# Nanobody substitutions against a bacterial lipocalin

The target was a bacterial lipocalin family protein.

Target sequence: MKKLLSVLFALFLIACTNPDISGTWTQPVPNMPTMTQGFILNPDGTAKSVNMATLQYETWTLNGNELTMTGRSIGNGQTIEFSETYILEKLSPDTLVLRNGDMELTYTRQ

Starting nanobody, numbered sequentially rather than by an antibody scheme: QVQLVETGGGLVQPGGSLRLSCTASGFTFSSYAMNWVRQAPGKGLEWLSSISGSGGKTLYADSVKGRFTISRDNAKNTLYLQMNSLQPDDTAVYFCAKGGRDMLPGPFSYWGQGTQVTVSS

Backbone model:
Amino acid sequence: MKKLLSVLFALFLIACTNPDISGTWTQPVPNMPTMTQGFILNPDGTAKSVNMATLQYETWTLNGNELTMTGRSIGNGQTIEFSETYILEKLSPDTLVLRNGDMELTYTRQ
Amino acid sequence: QVQLVETGGGLVQPGGSLRLSCTASGFTFSSYAMNWVRQAPGKGLEWLSSISGSGGKTLYADSVKGRFTISRDNAKNTLYLQMNSLQPDDTAVYFCAKGGRDMLPGPFSYWGQGTQVTVSS
Repeated sequence: MKKLLSVLFALFLIACTNPDISGTWTQPVPNMPTMTQGFILNPDGTAKSVNMATLQYETWTLNGNELTMTGRSIGNGQTIEFSETYILEKLSPDTLVLRNGDMELTYTRQ
Repeated sequence: QVQLVETGGGLVQPGGSLRLSCTASGFTFSSYAMNWVRQAPGKGLEWLSSISGSGGKTLYADSVKGRFTISRDNAKNTLYLQMNSLQPDDTAVYFCAKGGRDMLPGPFSYWGQGTQVTVSS
């Protein structure tokens, strides 16, 4: 009982102190390993794109396991707002795995 | 398993036109947004255009508005980019890229090998 309570308390603390999702997250562009893509998630809820002109992330939120990133695409003489929601499947100090439908994306912290 | 194959690149004079194709396999094509992205020599990636799974909504970067048209034929699993009024700074490798469900552009999960477009006199 005492050992089990200590383990449960430690697991609860780990869950309550999950790694911060903030940071710069990049991956190689598929089939082009010398080129990277990704995003920056700032602690204040702002975001930026990595190595992608004209498609710029601006904000993010995390609700449970749902990461939502918003931004703007600029084209056709207008600015069009977009929102993308992914399922957060894994977050560790160095790895972020997101899913949307059958699309799975693995990022490494820069 | 997912494959994207671009064709239709080539050498064209300024003011000319090309139509790029991207044939997709290994996924339910009509369920996903599709994108065109290019890389000019010595530059980073530039997103150009997106199209929803149904084809009902399109987005364009300012650099190509009015000159490029994205379209798709879901019966043929094929994405298109009609490029008109081409100029030398359109010279690049052009990639199609699979996006997320609906109209959500990047991050892009799968990319083709690219097709070279060269605009010079």

All structures and binding changes described here were computational predictions, not experimental observations.

## CDR3 and the neighboring loops

Step 1 tried Y32H + P105N. In the binder, Y32 of CDR1 hydrogen-bonded to target D102, and P105 of CDR3 rested on target L55 and F82. Predicted engagement was impaired, and the starting design remained the baseline. The variant could not be placed reliably, so contacts offered no explanation.

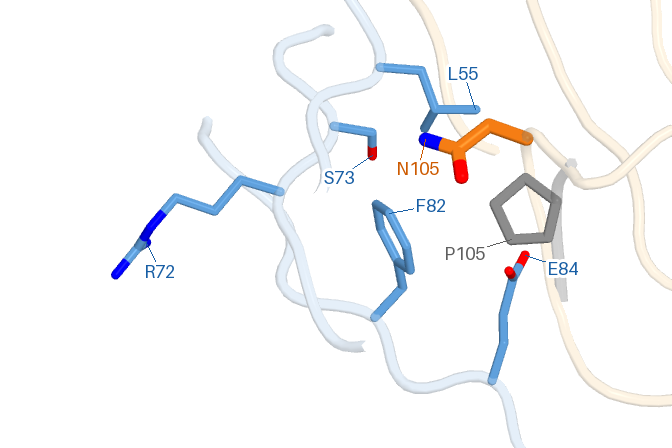
P105N overlaid on the earlier pose near target L55 and F82, with the old side chain gray, the new one orange and target residues blue. These views use one predicted model apiece and draw its polar contacts as dashes; the discussion ignores those that don't recur across predictions.

Step 2 combined T58L + P105V + G106H. Besides replacing the same proline, it changed T58 of CDR2, which grazed target N76, and G106, which grazed target L55, Y57, E84 and Y86. The set appeared to compromise modelled binding and gave no dependable pose. Histidine may have been crowded where glycine had fitted.

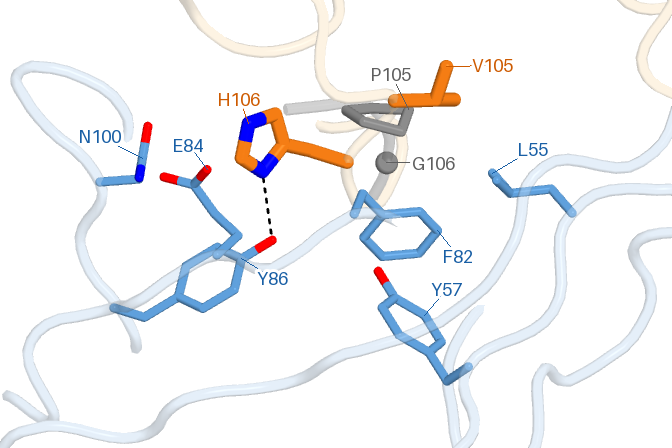
G106H and P105V beside target L55, Y57, F82 and Y86.

Step 3 introduced G100N + P105L + P107L. Binder G100 lightly touched target N100 and M103, P105 lay on target L55 and F82, and P107 lay on target Y86 and L105. Predicted binding got far better, and this became the baseline.

Binder L107 now also reached target F39, Y57 and Y107, while its backbone hydrogen-bonded to target Y57, E84 and Y86. Binder N100 hydrogen-bonded to target Y86, and binder L105 kept the proline's partners. Replacing proline frees a backbone NH and loosens the chain, which plausibly let leucine settle among the aromatic rings, although no substitution was tested alone.

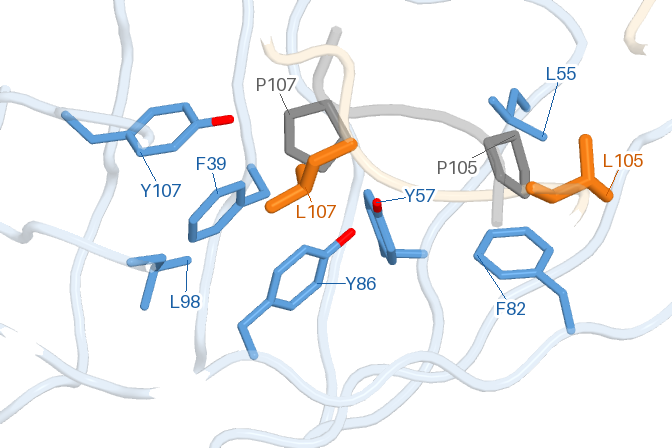
P107L and P105L with target F39, L55, Y57, F82 and Y86.

Step 4 paired L59F + S109R. Binder L59, in CDR2, touched target I80, and binder S109 touched target L105. According to the model, the pair decreased binding. F59 kept its partner, while R109 added target M103 and a hydrogen bond to the backbone of target E104. Losses elsewhere, including the bond from binder R101 to target N100, may have outweighed those gains.

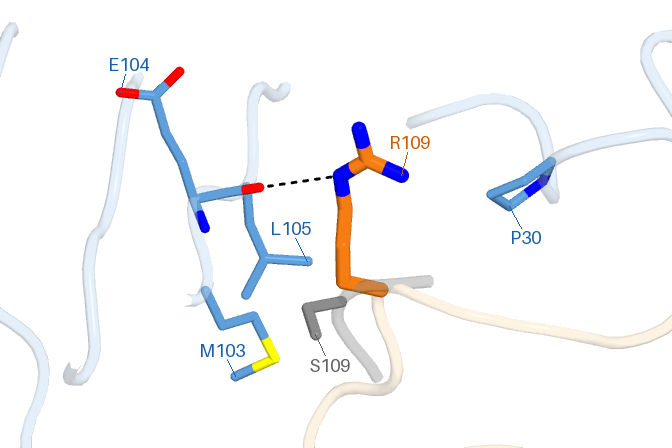
S109R near target M103, E104 and L105.

## CDR3 against the target's strands

Step 5 tested N100T + G106Y + F108W. Binder N100 bonded to target Y86, G106 lay close to target Y57, and F108 leaned on target M52 and L55. Computed affinity trailed the baseline by a wide margin, and no trustworthy pose emerged. Two enlarged side chains may have overfilled the site.

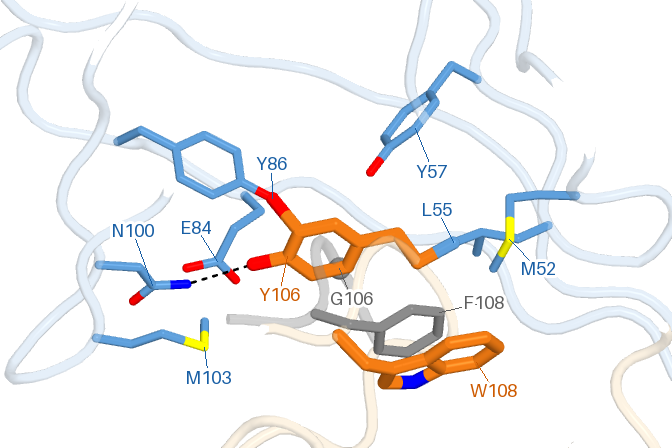
F108W and G106Y with target M52, L55, Y57 and Y86.

Step 6 made K98L + N100L + L107G, replacing the binder's K98 on target M103, its asparagine on target Y86 and its leucine in the aromatic cluster. The variant was expected to bind far less avidly. Its placement was uncertain, but glycine cannot fill a leucine's space, and a leucine side chain cannot hydrogen-bond.

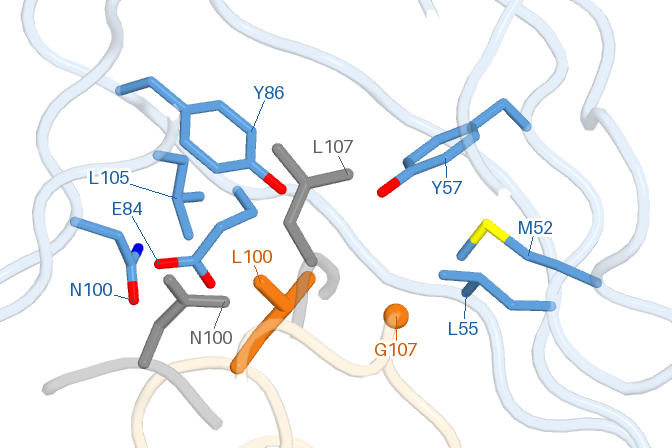
L107G and N100L near target Y57, E84, Y86 and L105.

Step 7 tried N100R + M103G + G106P. Binder N100 and M103 both lay against target E84, which G106 only skimmed. Predicted engagement was severely impaired, leaving no clear pose. Proline might have distorted the loop, though the other substitutions could equally have been responsible.

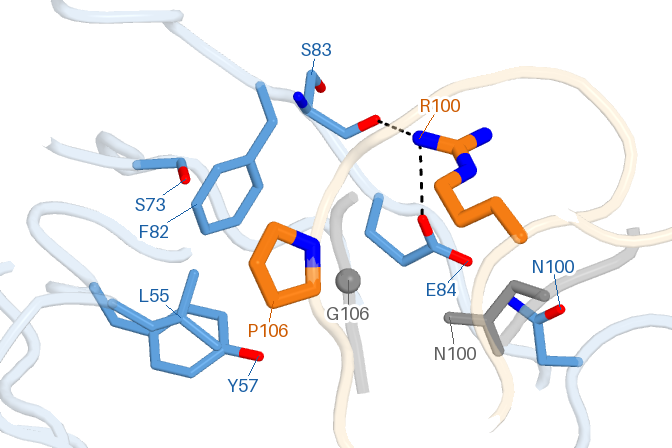
N100R and G106P beside target Y57, F82 and E84.

## The rim and the aromatic cluster

Step 8 made L59V alone, at the binder's contact with target I80. It appeared about neutral in the model and was not kept. Valine touched the same residue, suggesting that a smaller hydrophobic side chain sufficed.

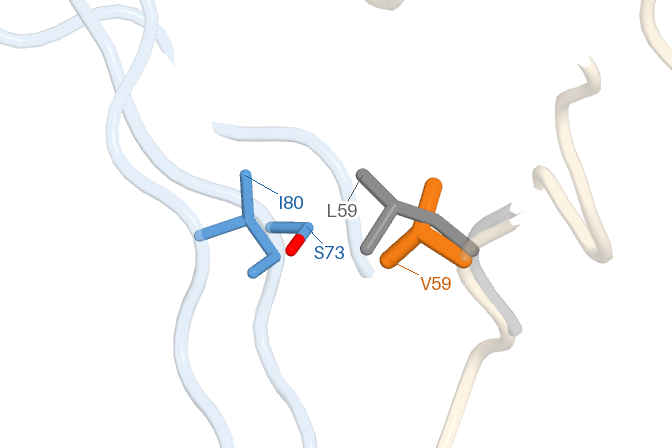
L59V with target S73 and I80.

Step 9 combined R101K + G106Q. The backbone of binder R101 hydrogen-bonded to target N100, while G106 sat close over the target's strands. Computed binding got far worse, with no reliable geometry. Since lysine preserved the charge, suspicion fell more on the loss of glycine, without proof.

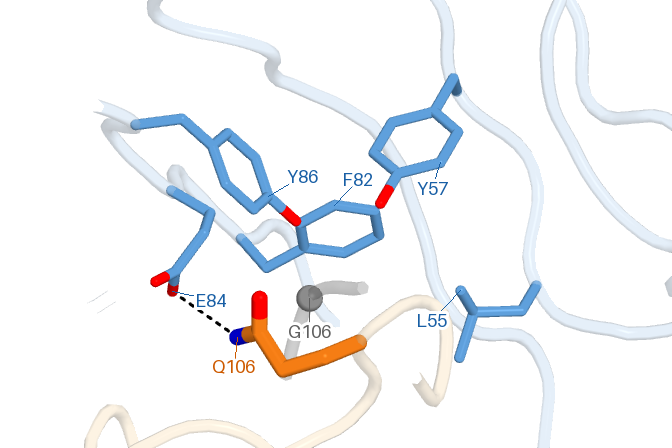
G106Q near target L55, Y57, F82, E84 and Y86.

Step 10 tested Y110W, where the binder's tyrosine rested on target M103. The model left binding essentially unaffected, and the baseline stood. Tryptophan made no persistent contact, so that packing probably contributed little.

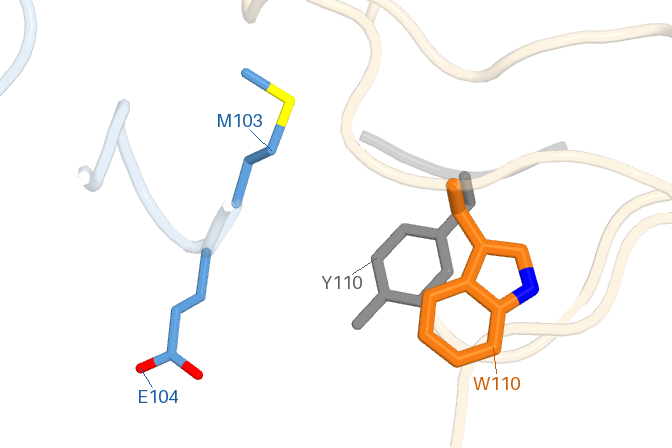
Y110W beside target M103 and E104.

Step 11 made L107F, at the leucine surrounded by target F39, Y57, Y86, L105 and Y107. Predicted affinity fell far below the baseline, and the variant found no convincing pose. This single substitution suggested that hydrophobicity was not enough: the pocket seemed to accept a branched leucine but not a larger, rigid ring.

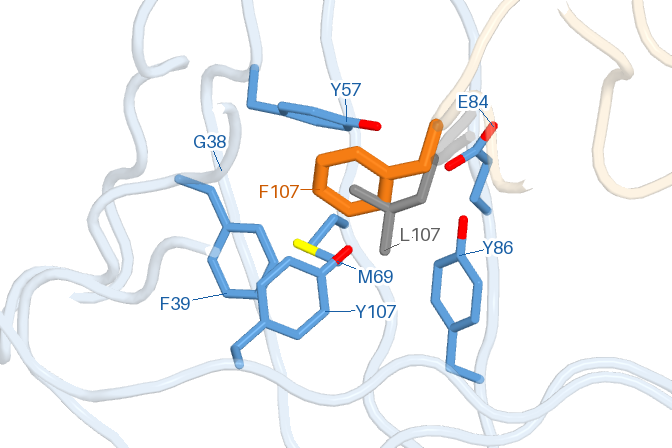
L107F among target F39, Y57, M69, Y86 and Y107.

Step 12 introduced Y32F + N100D + F108M. Binder Y32 bonded to target D102, binder N100 contacted target E84 and Y86, and F108 touched target M52 and L55. The variant was expected to bind much less avidly, and its contacts were unresolved. Losing the tyrosine hydroxyl or placing a negative charge beside target E84 were possible causes.

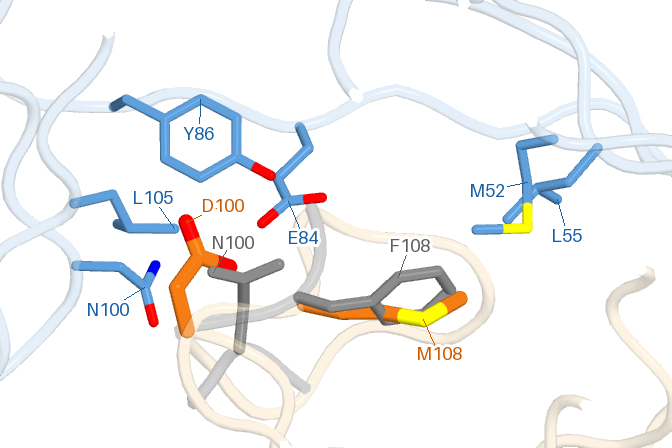
N100D and F108M overlaid on the earlier pose near target M52, L55, E84 and Y86.

Step 13 tried G106I + F108T + S109T. Binder G106 skimmed the strands, F108 covered target M52 and L55, and S109 met target L105. Modelled engagement was greatly impaired, with no settled pose. All the new residues were beta-branched, which may have restricted the loop's shape.

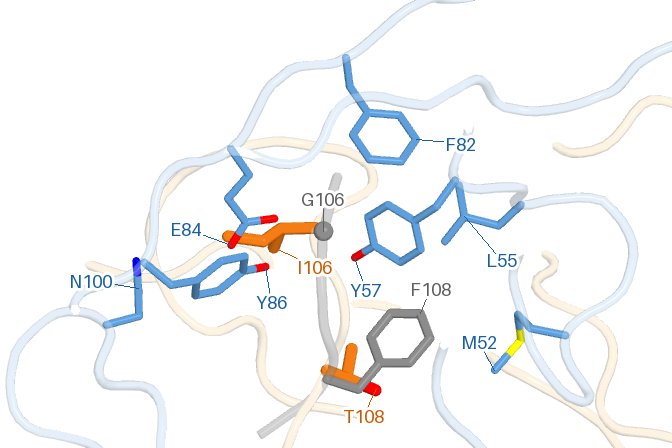
G106I and F108T overlaid on the earlier pose beside target M52, L55 and Y57.

## The middle of CDR3 and its flanks

Step 14 paired D102G + M103S. Binder D102 had no lasting target contact, and binder M103 lay against target E84. The pair appeared to boost predicted binding and became the baseline. S103 hydrogen-bonded to target E84, and binder L107 gained target M69. A hydroxyl plausibly suited the carboxylate better than methionine had, although removing the aspartate's charge could also have helped.

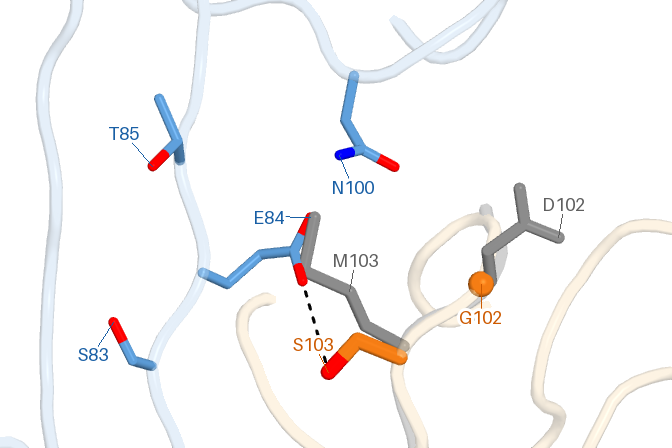
M103S and D102G near target S83, E84 and T85.

Step 15 made L105R, where the binder's leucine lay on target L55 and F82. Computed binding got far worse. Arginine touched target S73 and F82 but no longer L55, and binder L59 lost target I80. A charged group probably suited this hydrophobic patch poorly.

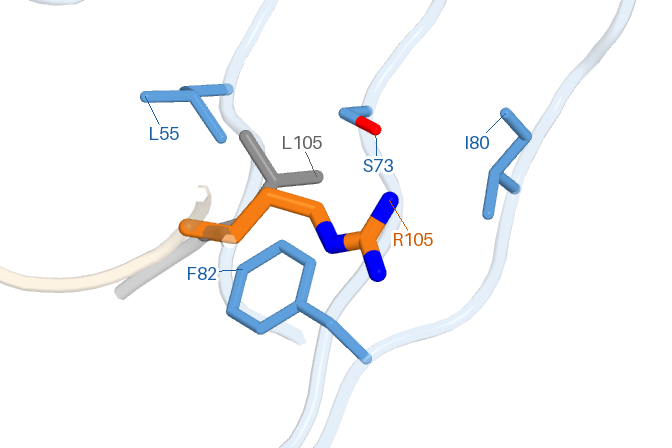
L105R with target L55, S73, I80 and F82.

Step 16 combined L107W + F108L, changing the binder's leucine in the aromatic pocket and its neighbor on target M52 and L55. According to the model, binding decreased sharply. No pose was secure, but an oversized tryptophan would agree with the L107F result.

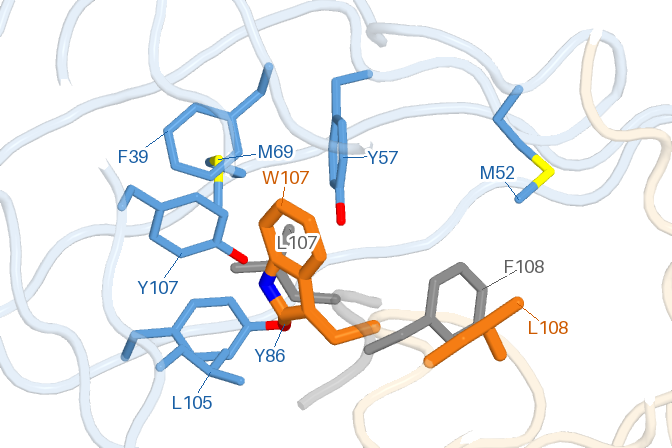
L107W and F108L among target F39, M52, Y57 and Y86.

Step 17 tested G99M + L105I. Binder G99 scarcely reached target M103, and binder L105 covered target L55 and F82. Predicted affinity trailed far behind the baseline. Both new residues kept those contacts, but binder Y32 lost its bond to the backbone of target D102, and binder N100 and D62 lost packing on target E84 and N76, respectively. Either substitution might have shifted the fit.

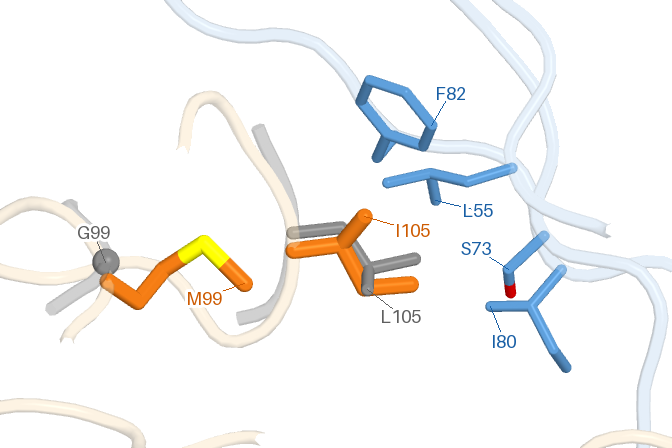
L105I and G99M, with target L55, S73, I80 and F82.

Step 18 tried L105F + L107S + S109I. The binder's leucines occupied the hydrophobic patch and the aromatic pocket, while S109 touched target M103 and L105. The variant was expected to bind far less avidly and could not be positioned with confidence. Small, polar serine may have left the pocket underfilled.

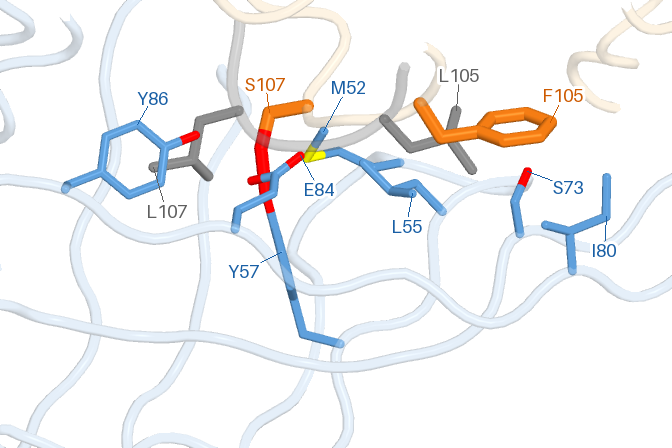
L107S and L105F near target L55, Y57, I80 and Y86.

Step 19 made F108M alone, replacing the ring on target M52 and L55. Predicted engagement was greatly enhanced, and the substitution was kept. M108 still touched target M52, and its backbone hydrogen-bonded to target Q37. The backbone of binder L107 bonded to target Y57, and binder Y110 to the backbone of target E104. Flexible methionine probably let the loop seat better. Its presence in step 12, on an earlier baseline, showed how a combination could conceal a useful substitution.

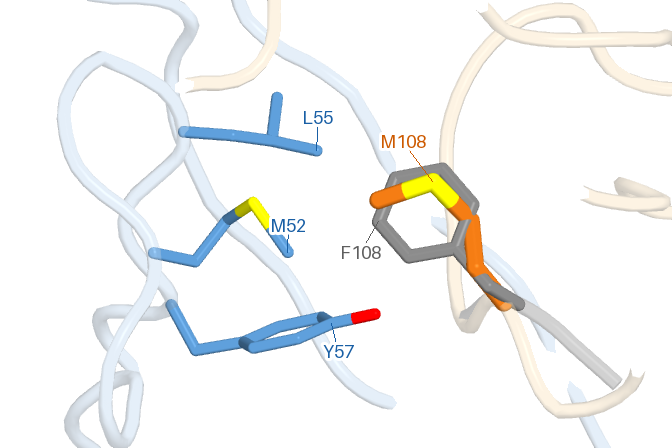
F108M beside target M52, L55 and Y57.

## The whole interface

The best design carried G100N + D102G + M103S + P105L + P107L + F108M. It had a confidently modelled interface and was predicted to bind far better than the start.

Final sequence: QVQLVETGGGLVQPGGSLRLSCTASGFTFSSYAMNWVRQAPGKGLEWLSSISGSGGKTLYADSVKGRFTISRDNAKNTLYLQMNSLQPDDTAVYFCAKGNRGSLLGLMSYWGQGTQVTVSS

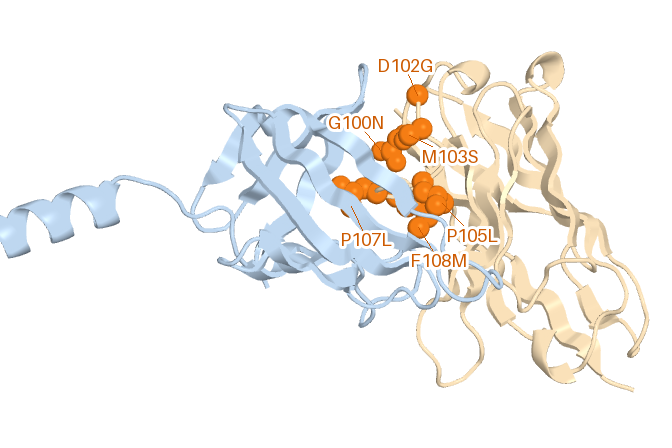
The final complex, with the target pale blue, the binder pale orange and side chains that differ from the start as orange spheres.

The predictions favored a CDR3 with leucine at binder position 107 in the aromatic pocket, leucine at 105 on target L55 and F82, and methionine at 108 on target M52. Around these they favored small, neutral hydrogen-bonding residues, asparagine at 100 for target Y86 and serine at 103 for target E84, though both arrived in combinations. Binder Y32 held target D102, and framework L45 and W47, never varied, gripped the target loop around M52 to T54. Binder positions 59 and 110 tolerated conservative changes.

The predictions argued against an aromatic ring at binder 107 and arginine at 105. Less directly, because only combinations tested them, they also argued against shrinking residue 107, replacing the binder's N100 or giving G106 a side chain.